Antibody substitutions against a putative transcriptional regulator

The site poses a problem of mixed chemistry. Lysines, arginines and glutamates lie close to a few aliphatic side chains on helices joined by a short polar loop, so a binder has to cover nonpolar surface while leaving the charges paired or in water. The target is a putative transcriptional regulator from the Terrabacteria group, and the binder is an antibody Fv. However reasonable they look, all structures and binding effects here are computed, not measured.

Target sequence: MNSKLYNKIGLKIKIERVKRNISQEKLAELADLSRPTIGAIERGQKSPTFNTLEAIADAFGMTVQELCNFDNI

Starting design: VH: EVQLVQSGAEVKKPGSSVKVSCKASGGSDSDYGISWVRQAPGQGLEWMGGIFPMFGTANYAQKFQGRVTITADESTSTAYMELSSLRSEDTAVYYCARDDVDDGFYEIWGQGTLVTVSS VL: NFMLTQPHSVSESPGKTVTISCTRSSGNIGNADVYWYQQRPGSAPTTVIYRDSERPSGVPDRFSGSIDSSSNSASLTISGLKTEDEADYYCQSAHMQGAERVFGGGTKLTVL

Co-folded model of the target and the binder:
């Protein structure tokens, strides 16, 4: 089930990942997640938990607040 | 099989601009990035910038900020790099390269475009 | 922001093994994918390693890539050297706080 928020979070994660020139597999490694989980989150098919958002934000060197800033997407 | 075909060699005068094209053929539906890399004679590879056409986002190396513009036309599967205010030190072979952003970054390179800047 | 330092040149005999280093000056090399490119004289570069250690189709398994977090470096190892391996080799990585990609200075491999 896709929602506007799931799509925004997923797109933001994908943008920040591709901007850093890293694969889904590298992000999964850095965030201690599976690659299928990263893929589903990016496509808006799975809602990340707060712990998952924190792990992804840490992998990007961002705060969760910065990661959830959708102003430019 | 994906191939990247670049526009032909160019001879330019100092102060002018050049626009090099990079057309993808035989591609896939996956998301991709296009990078532009140059190599002056006898020198190493230098990243100039890149674009992710699906997002419309272009990024530039600091050295080229303000002189380079990278664009893409998804309808023709073609990316462009325009470099302005050319100087003799801009004489180089200019390459485009493409990668799959999701399944693992795997770059395919164009054949290169020689741009000669002479007075 | 950061530099990738490679030896200027390396040489080794056919059949032997060579390792080309790529040391990152700042930031953790393990936080971004590392790529390796081969460029023969007069030719466009080709990718021989992506995602730190993966080989594109058609690249022989005697090419391998690795990361050493303790030295903040990546390595390209070529075993069973052949004369056709004589080329320039470049590493590449990215800045974690921006989109800028950085190439190493390149290493000329001579196979004697």
């Amino acid at each position: 089930m896709n929602s506007k928020l799931y799509n925004k979070i997923g797109l933001k994660i994908k943008i920040e990942r591709v901007k850093r020139n890293i694969s889904q597999e590298k992000l999964a490694e850095l965030a201690d997640l599976s690659r299928p989980t990263i893929g589903a989150i990016e496509r808006g098919q799975k809602s990340p938990t707060f712990n998952t958002l924190e792990a992804i934000a840490d992998a990007f060197g961002m705060t969760v607040q910065e990661l959830c800033n959708f102003d430019n997407i | 099989e994906v191939q990247l075909v670049q526009s032909g060699a160019e001879v330019k005068k100092p102060g002018s601009s050049v626009k090099v094209s990079c057309k993808a053929s035989g591609g896939s539906d996956s998301d991709y990035g296009i990078s532009w890399v140059r190599q002056a004679p006898g020198q190493g590879l230098e990243w100039m910038g890149g674009i992710f056409p699906m997002f419309g986002t272009a990024n530039y190396a600091q050295k080229f900020q303000g002189r380079v513009t990278i664009t893409a036309d998804e309808s023709t599967s073609t990316a462009y790099m325009e470099l302005s205010s050319l100087r003799s030190e801009d004489t180089a072979v200019y390459y485009c390269a493409r990668d799959d952003v999701d399944d693992g970054f795997y770059e395919i390179w164009g054949q290169g475009t020689l741009v000669t800047v002479s007075s | 922001n950061f530099m990738l330092t490679q030896p200027h040149s390396v040489s080794e005999s056919p059949g032997k093994t060579v390792t080309i280093s790529c040391t990152r000056s700042s930031g953790n090399i393990g936080n971004a994918d590392v790529y390796w490119y081969q460029q023969r004289p007069g030719s466009a570069p080709t990718t021989v390693i992506y995602r730190d250690s993966e080989r594109p189709s058609g690249v022989p398994d005697r090419f391998s890539g690795s990361i050493d977090s303790s030295s903040n470096s990546a390595s390209l190892t070529i075993s069973g050297l052949k004369t056709e391996d004589e080329a320039d080799y470049y590493c590449q990585s990215a800045h974690m706080q921006g989109a800028e990609r950085v190439f190493g200075g390149g290493t000329k491999l001579t196979v004697l």

HC and LC mark the antibody's heavy and light chains, each numbered sequentially, and residues without a chain label belong to the target. At the start, HC F52 and HC F55 in CDR-H2 cover the nonpolar patch around V18. HC D31, HC D102 and HC D103 pair with the basic residues K14, R17 and R35, while the light chain lies along the stretch from K19 to K26. This is the first working design, and each trial is compared with the working design of the moment.

Trial 1 combines HC D31L and LC R101F, and predicted affinity is far lower. In the working design, the CDR-H1 aspartate forms a salt bridge with K14, and the CDR-L3 arginine lies against N21 and hydrogen bonds to it. Neither hydrophobic replacement can supply those polar bonds. The model cannot place the variant reliably, and the loss cannot be assigned to either substitution alone.

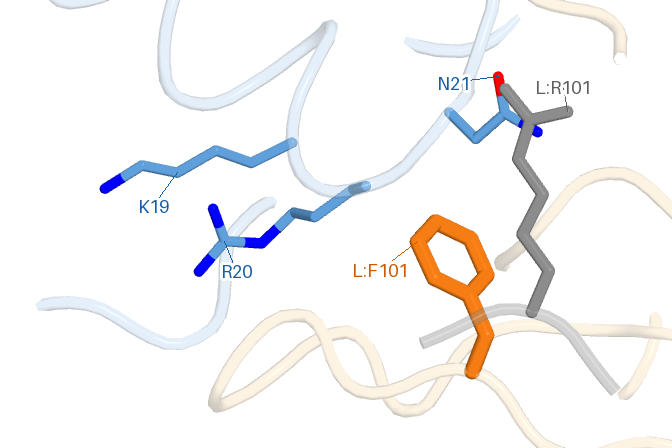
LC R101F near target K19, R20 and N21, with the old side chain gray, the new one orange and target residues blue. In every panel, a dashed line is a polar contact in that particular model; the discussion ignores those that don't recur across predictions.

Trial 2, HC D103Y, is less likely to bind, by the model. This CDR-H3 aspartate pairs with R35, and tyrosine replaces its charge with a bulky ring. Either change could be responsible, but the modelled complex is too uncertain to tell.

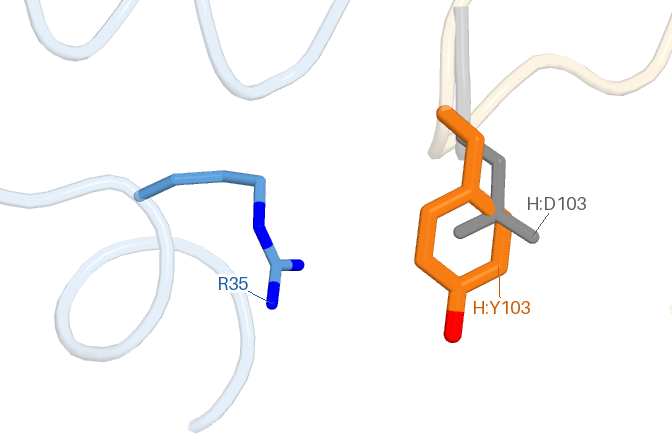
HC D103Y beside target R35.

With HC D31N in trial 3, predicted affinity is about the same. The salt bridge to K14 becomes a hydrogen bond, which suggests that a neutral polar partner of similar size serves this lysine about as well. The working design keeps its aspartate.

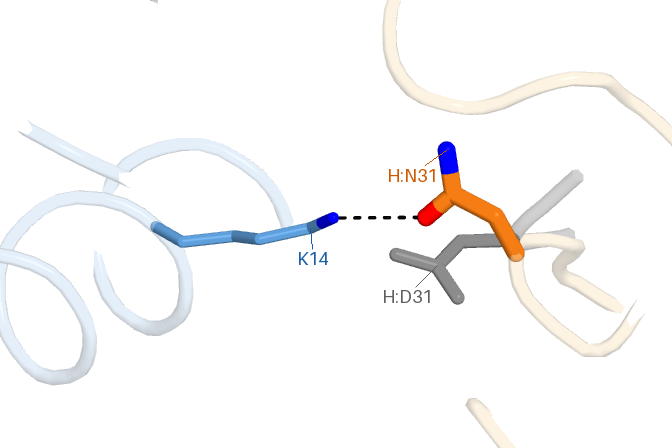
HC D31N beside target K14.

Trial 4 makes HC D102S and leaves the modelled likelihood of binding essentially unchanged. The CDR-H3 aspartate bridges to K14 and R17 and contacts Q24 and R35, but it also sits near the like charge of E42. Serine only grazes R17 and S23. The bond from HC V101 to R17 and the bridge from HC D103 to R35 also go, while HC G104 and LC Y35 gain hydrogen bonds to N21. These gains and the relief of repulsion may offset the losses. The serine is not kept.

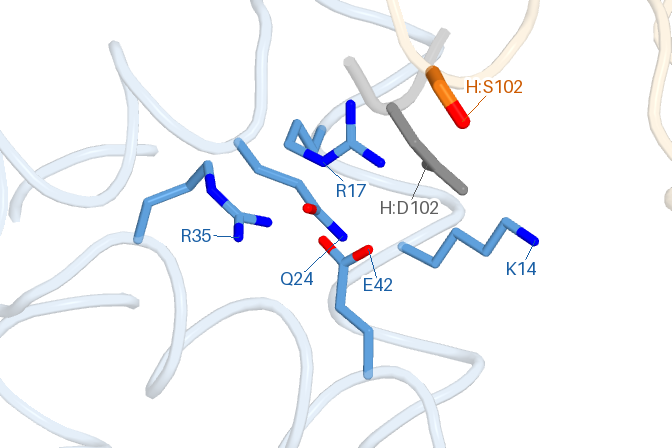
HC D102S among target K14, R17, Q24, R35 and E42.

HC F52I, in trial 5, makes no appreciable difference to predicted affinity. Isoleucine rests against V18 as phenylalanine does, so this contact apparently does not require an aromatic ring. Phenylalanine stays.

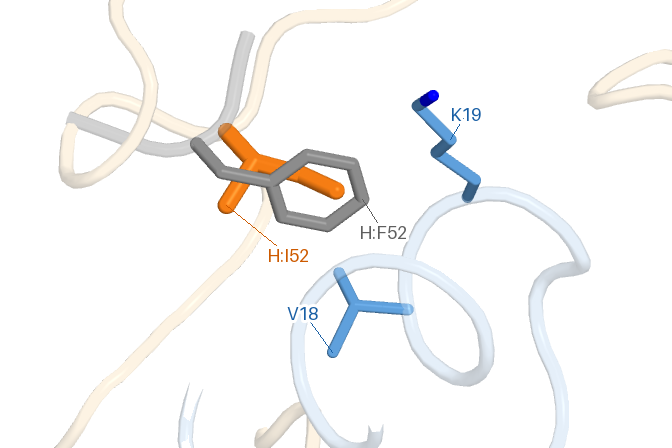
HC F52I with target V18 and K19.

Trial 6 pairs LC D33P with LC Y35N in CDR-L1, and the model finds binding far less likely. The aspartate hydrogen bonds to both the backbone and side chain of S23 and lies against K26, whereas the tyrosine scarcely reaches N21. Proline cannot reproduce those bonds and may distort the loop. That explanation is tentative, since two residues change and no dependable complex emerges.

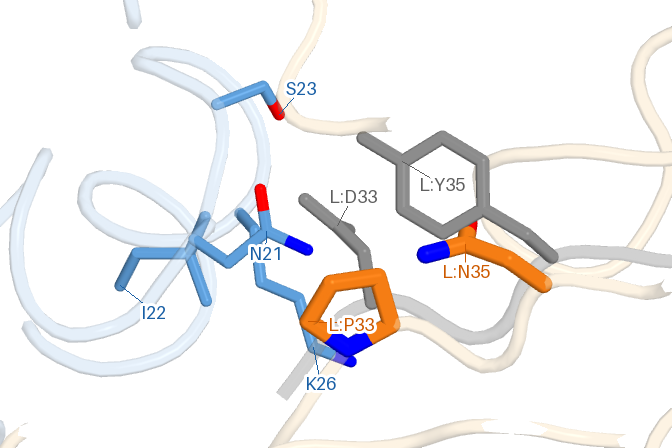
LC D33P and LC Y35N near target N21, I22, S23 and K26.

Trial 7 combines HC G104M and LC G30R, and predicted affinity is higher. The CDR-H3 glycine makes only glancing contact with S23, while methionine extends across V18, N21, I22 and S23. In CDR-L1, arginine retains the backbone hydrogen bond to K26. Elsewhere, HC V101 leaves V18, HC D102 loses its bridge to K14, and LC D52 comes near the like charge of E29. Filling space with a flexible nonpolar side chain is a plausible source of the gain, although neither substitution is tested alone. Both enter the working design.

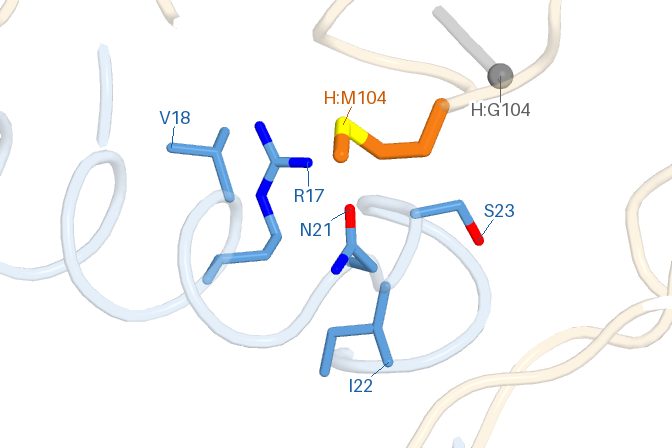
HC G104M with target R17, V18, N21, I22 and S23, the old binder laid onto the new pose.

In trial 8, HC D31I and LC A99V together lower predicted affinity. Isoleucine gives up the salt bridge to K14 and merely brushes L11. In CDR-L3, the alanine's backbone hydrogen bond to N21 gives way to a valine contact with K19. HC F55 loses V18 and LC R30 approaches the like charge of K26, although HC V101 regains V18 and HC D102 regains K14. Alongside trials 1 and 3, this suggests that HC position 31 prefers a polar residue, but both hydrophobic replacements come with a second substitution. The pair is dropped.

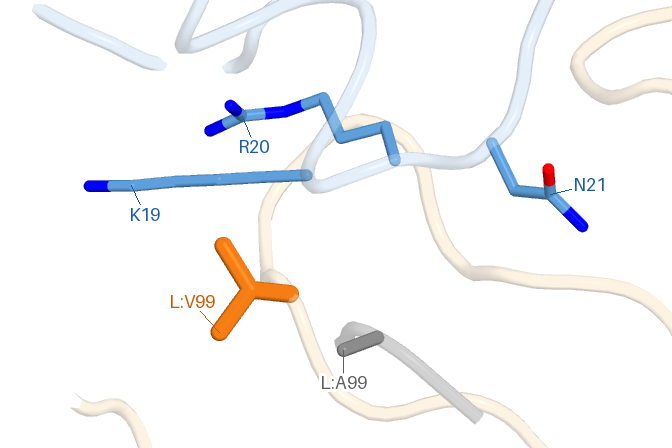
LC A99V near target K19, R20 and N21.

Trial 9, HC T57V, is more likely to bind, by the model. The CDR-H2 threonine has no consistent contact with the target, while valine settles against K19. Exchanging a hydroxyl for a methyl preserves the branched shape and probably suits the hydrocarbon stem of the lysine. Valine is carried forward.

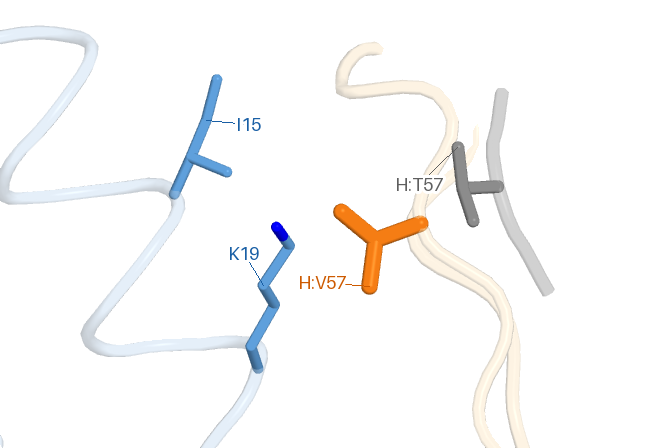
HC T57V with target I15 and K19.

Predicted affinity holds roughly steady with HC F52W in trial 10. The larger ring meets V18 and finds no new partner. Three hydrophobic side chains of different sizes thus behave alike here, and the working design retains phenylalanine.

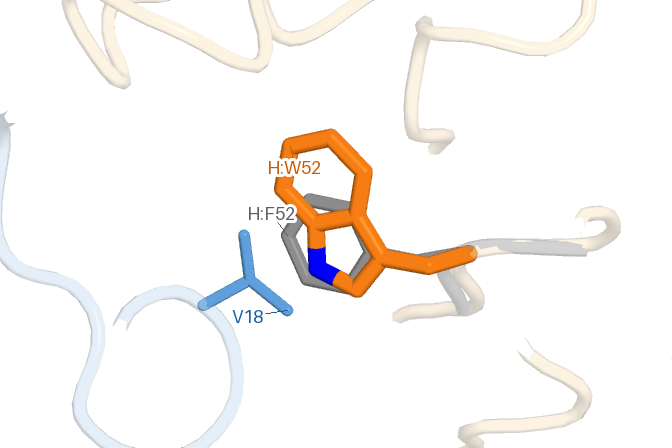
HC F52W beside target V18.

Trial 11 makes LC A99Q, which raises predicted affinity. Glutamine lies along K19 in place of the alanine's backbone bond to N21, and LC A94 picks up contact with N21. Valine also reaches K19 in trial 8, so that contact does not guarantee a gain, though the second substitution there clouds the comparison. A longer side chain with a polar tip may fit well beside a lysine. Glutamine joins the working design.

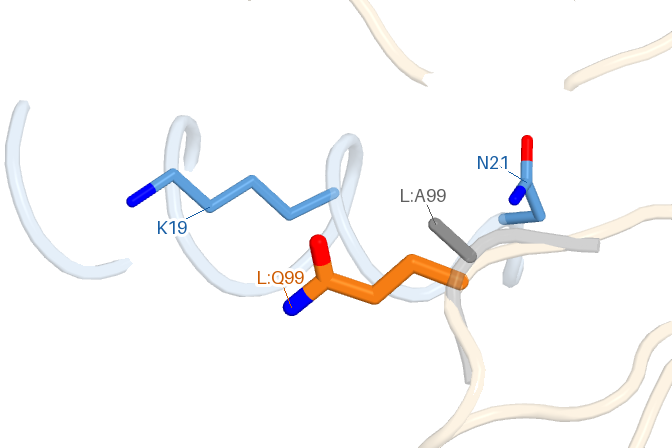
LC A99Q with target K19 and N21.

Trial 12 introduces HC F52K and LC E100R, giving a design far less likely to bind, by the model. Lysine still reaches V18 and adds a hydrogen bond to N21, while LC position 100 stays at the fringe of N21. HC N59 loses its hydrogen bond to the K19 backbone, HC V101 shifts from K14 to V18, HC D102 trades a Q24 hydrogen bond for the K14 bridge, and LC Q99 gains a backbone bond to N21. The cost may come from placing a charge on the nonpolar patch, or from making the binder more positive against a site rich in basic residues. The trial does not separate the two substitutions, and neither is kept.

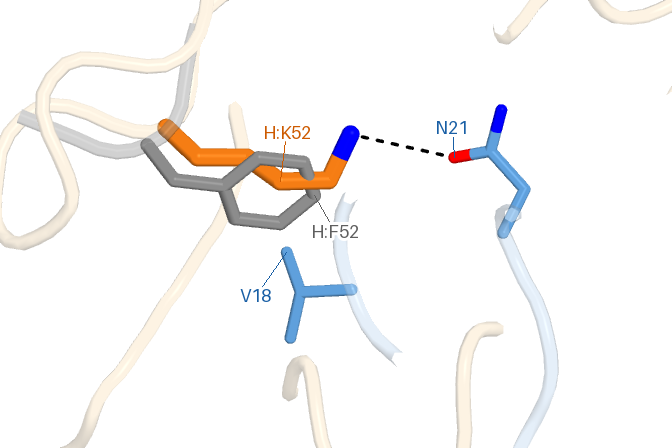
HC F52K with target V18 and N21.

HC D102E in trial 13 leaves predicted affinity about level. Glutamate keeps the backbone pairing and close contact with Q24 but loses the other hydrogen bond to it. Its salt bridge is to R35 instead of R17, and it no longer crowds E42. As with serine, the changes seem to balance, and aspartate remains.

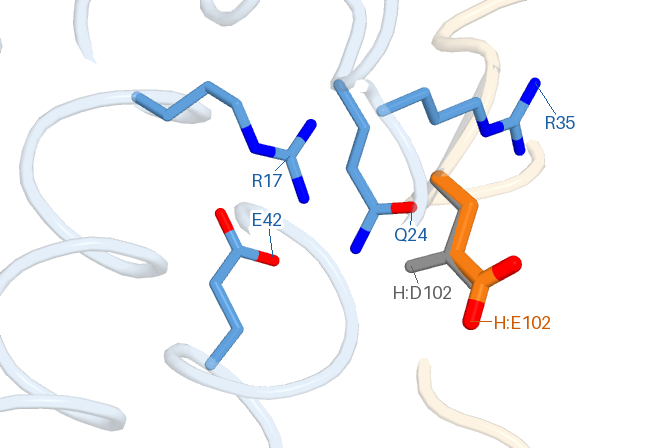
HC D102E among target R17, Q24, R35 and E42.

In trial 14, HC V57Q gives much lower predicted affinity. Glutamine still contacts K19, while LC Q99 gains a backbone bond to N21 and LC A94 loses its contact there. These small shifts do not explain so large a drop. Since valine also outperforms threonine, the position seems to prefer a compact nonpolar side chain, and valine stays.

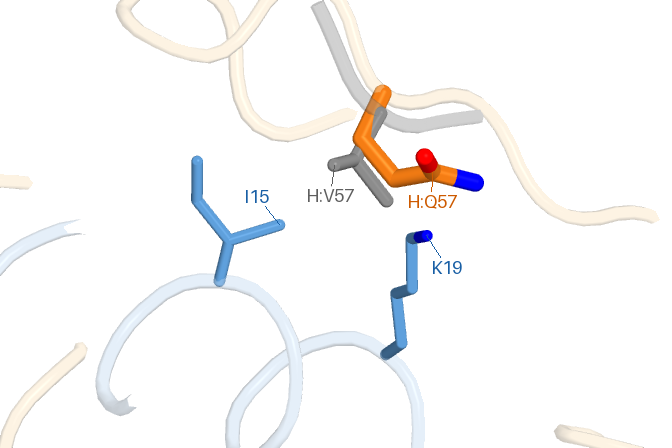
HC V57Q with target I15 and K19.

Trial 15 combines LC D33E and LC E100D, and binding is less likely in the model. Glutamate preserves the hydrogen bonds to S23 and lies against both S23 and K26, while LC position 100 still hardly meets N21. HC N59 again loses its bond to the K19 backbone. Both charges are conserved, so side-chain length may matter, but the contacts do not show at which position. The working design is unchanged.

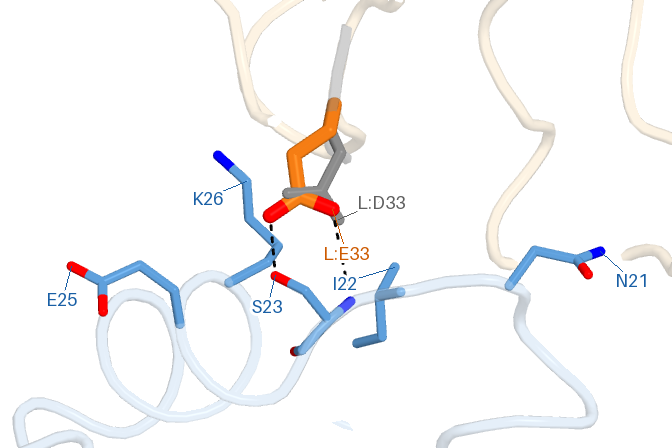
LC D33E near target N21, I22, S23, E25 and K26.

The best design is the one from trial 11, carrying HC T57V, HC G104M, LC G30R and LC A99Q. Its predicted affinity is far higher than that of the start, and its interface is modelled with confidence.

Final design: VH: EVQLVQSGAEVKKPGSSVKVSCKASGGSDSDYGISWVRQAPGQGLEWMGGIFPMFGVANYAQKFQGRVTITADESTSTAYMELSSLRSEDTAVYYCARDDVDDMFYEIWGQGTLVTVSS VL: NFMLTQPHSVSESPGKTVTISCTRSSGNIRNADVYWYQQRPGSAPTTVIYRDSERPSGVPDRFSGSIDSSSNSASLTISGLKTEDEADYYCQSAHMQGQERVFGGGTKLTVL

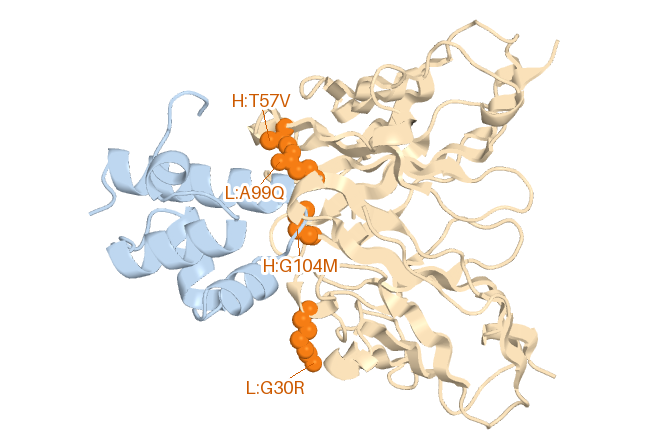
The whole final complex, with the target pale blue, the binder pale orange and side chains that differ from the start as orange spheres.

The predictions favor a binder with nonpolar cover over the target's aliphatic patch. HC F55 spans L11, K14, I15 and V18, and HC position 52 accepts hydrophobic residues of several sizes against V18. K19 is best met by a compact valine at HC 57 and a glutamine at LC 99. Methionine at HC 104, favored in combination with LC R30, fills the space from V18 into the N21 to S23 loop.

Around these, the favored design keeps polar partners: aspartate at HC 31 for K14, where asparagine also serves, HC D103 for R35, LC D33 for S23 and LC R101 for N21. LC R51 and LC D52 pair with E25 and K26 but are untested, and HC 102 tolerates serine or glutamate despite its many contacts. The predictions argue against polar residues at HC 57 and tyrosine at HC 103. On the weaker evidence of paired substitutions, they also discourage hydrophobic replacements for the partners of K14 and N21, positive charge at HC 52 and LC 100, and changes to LC D33.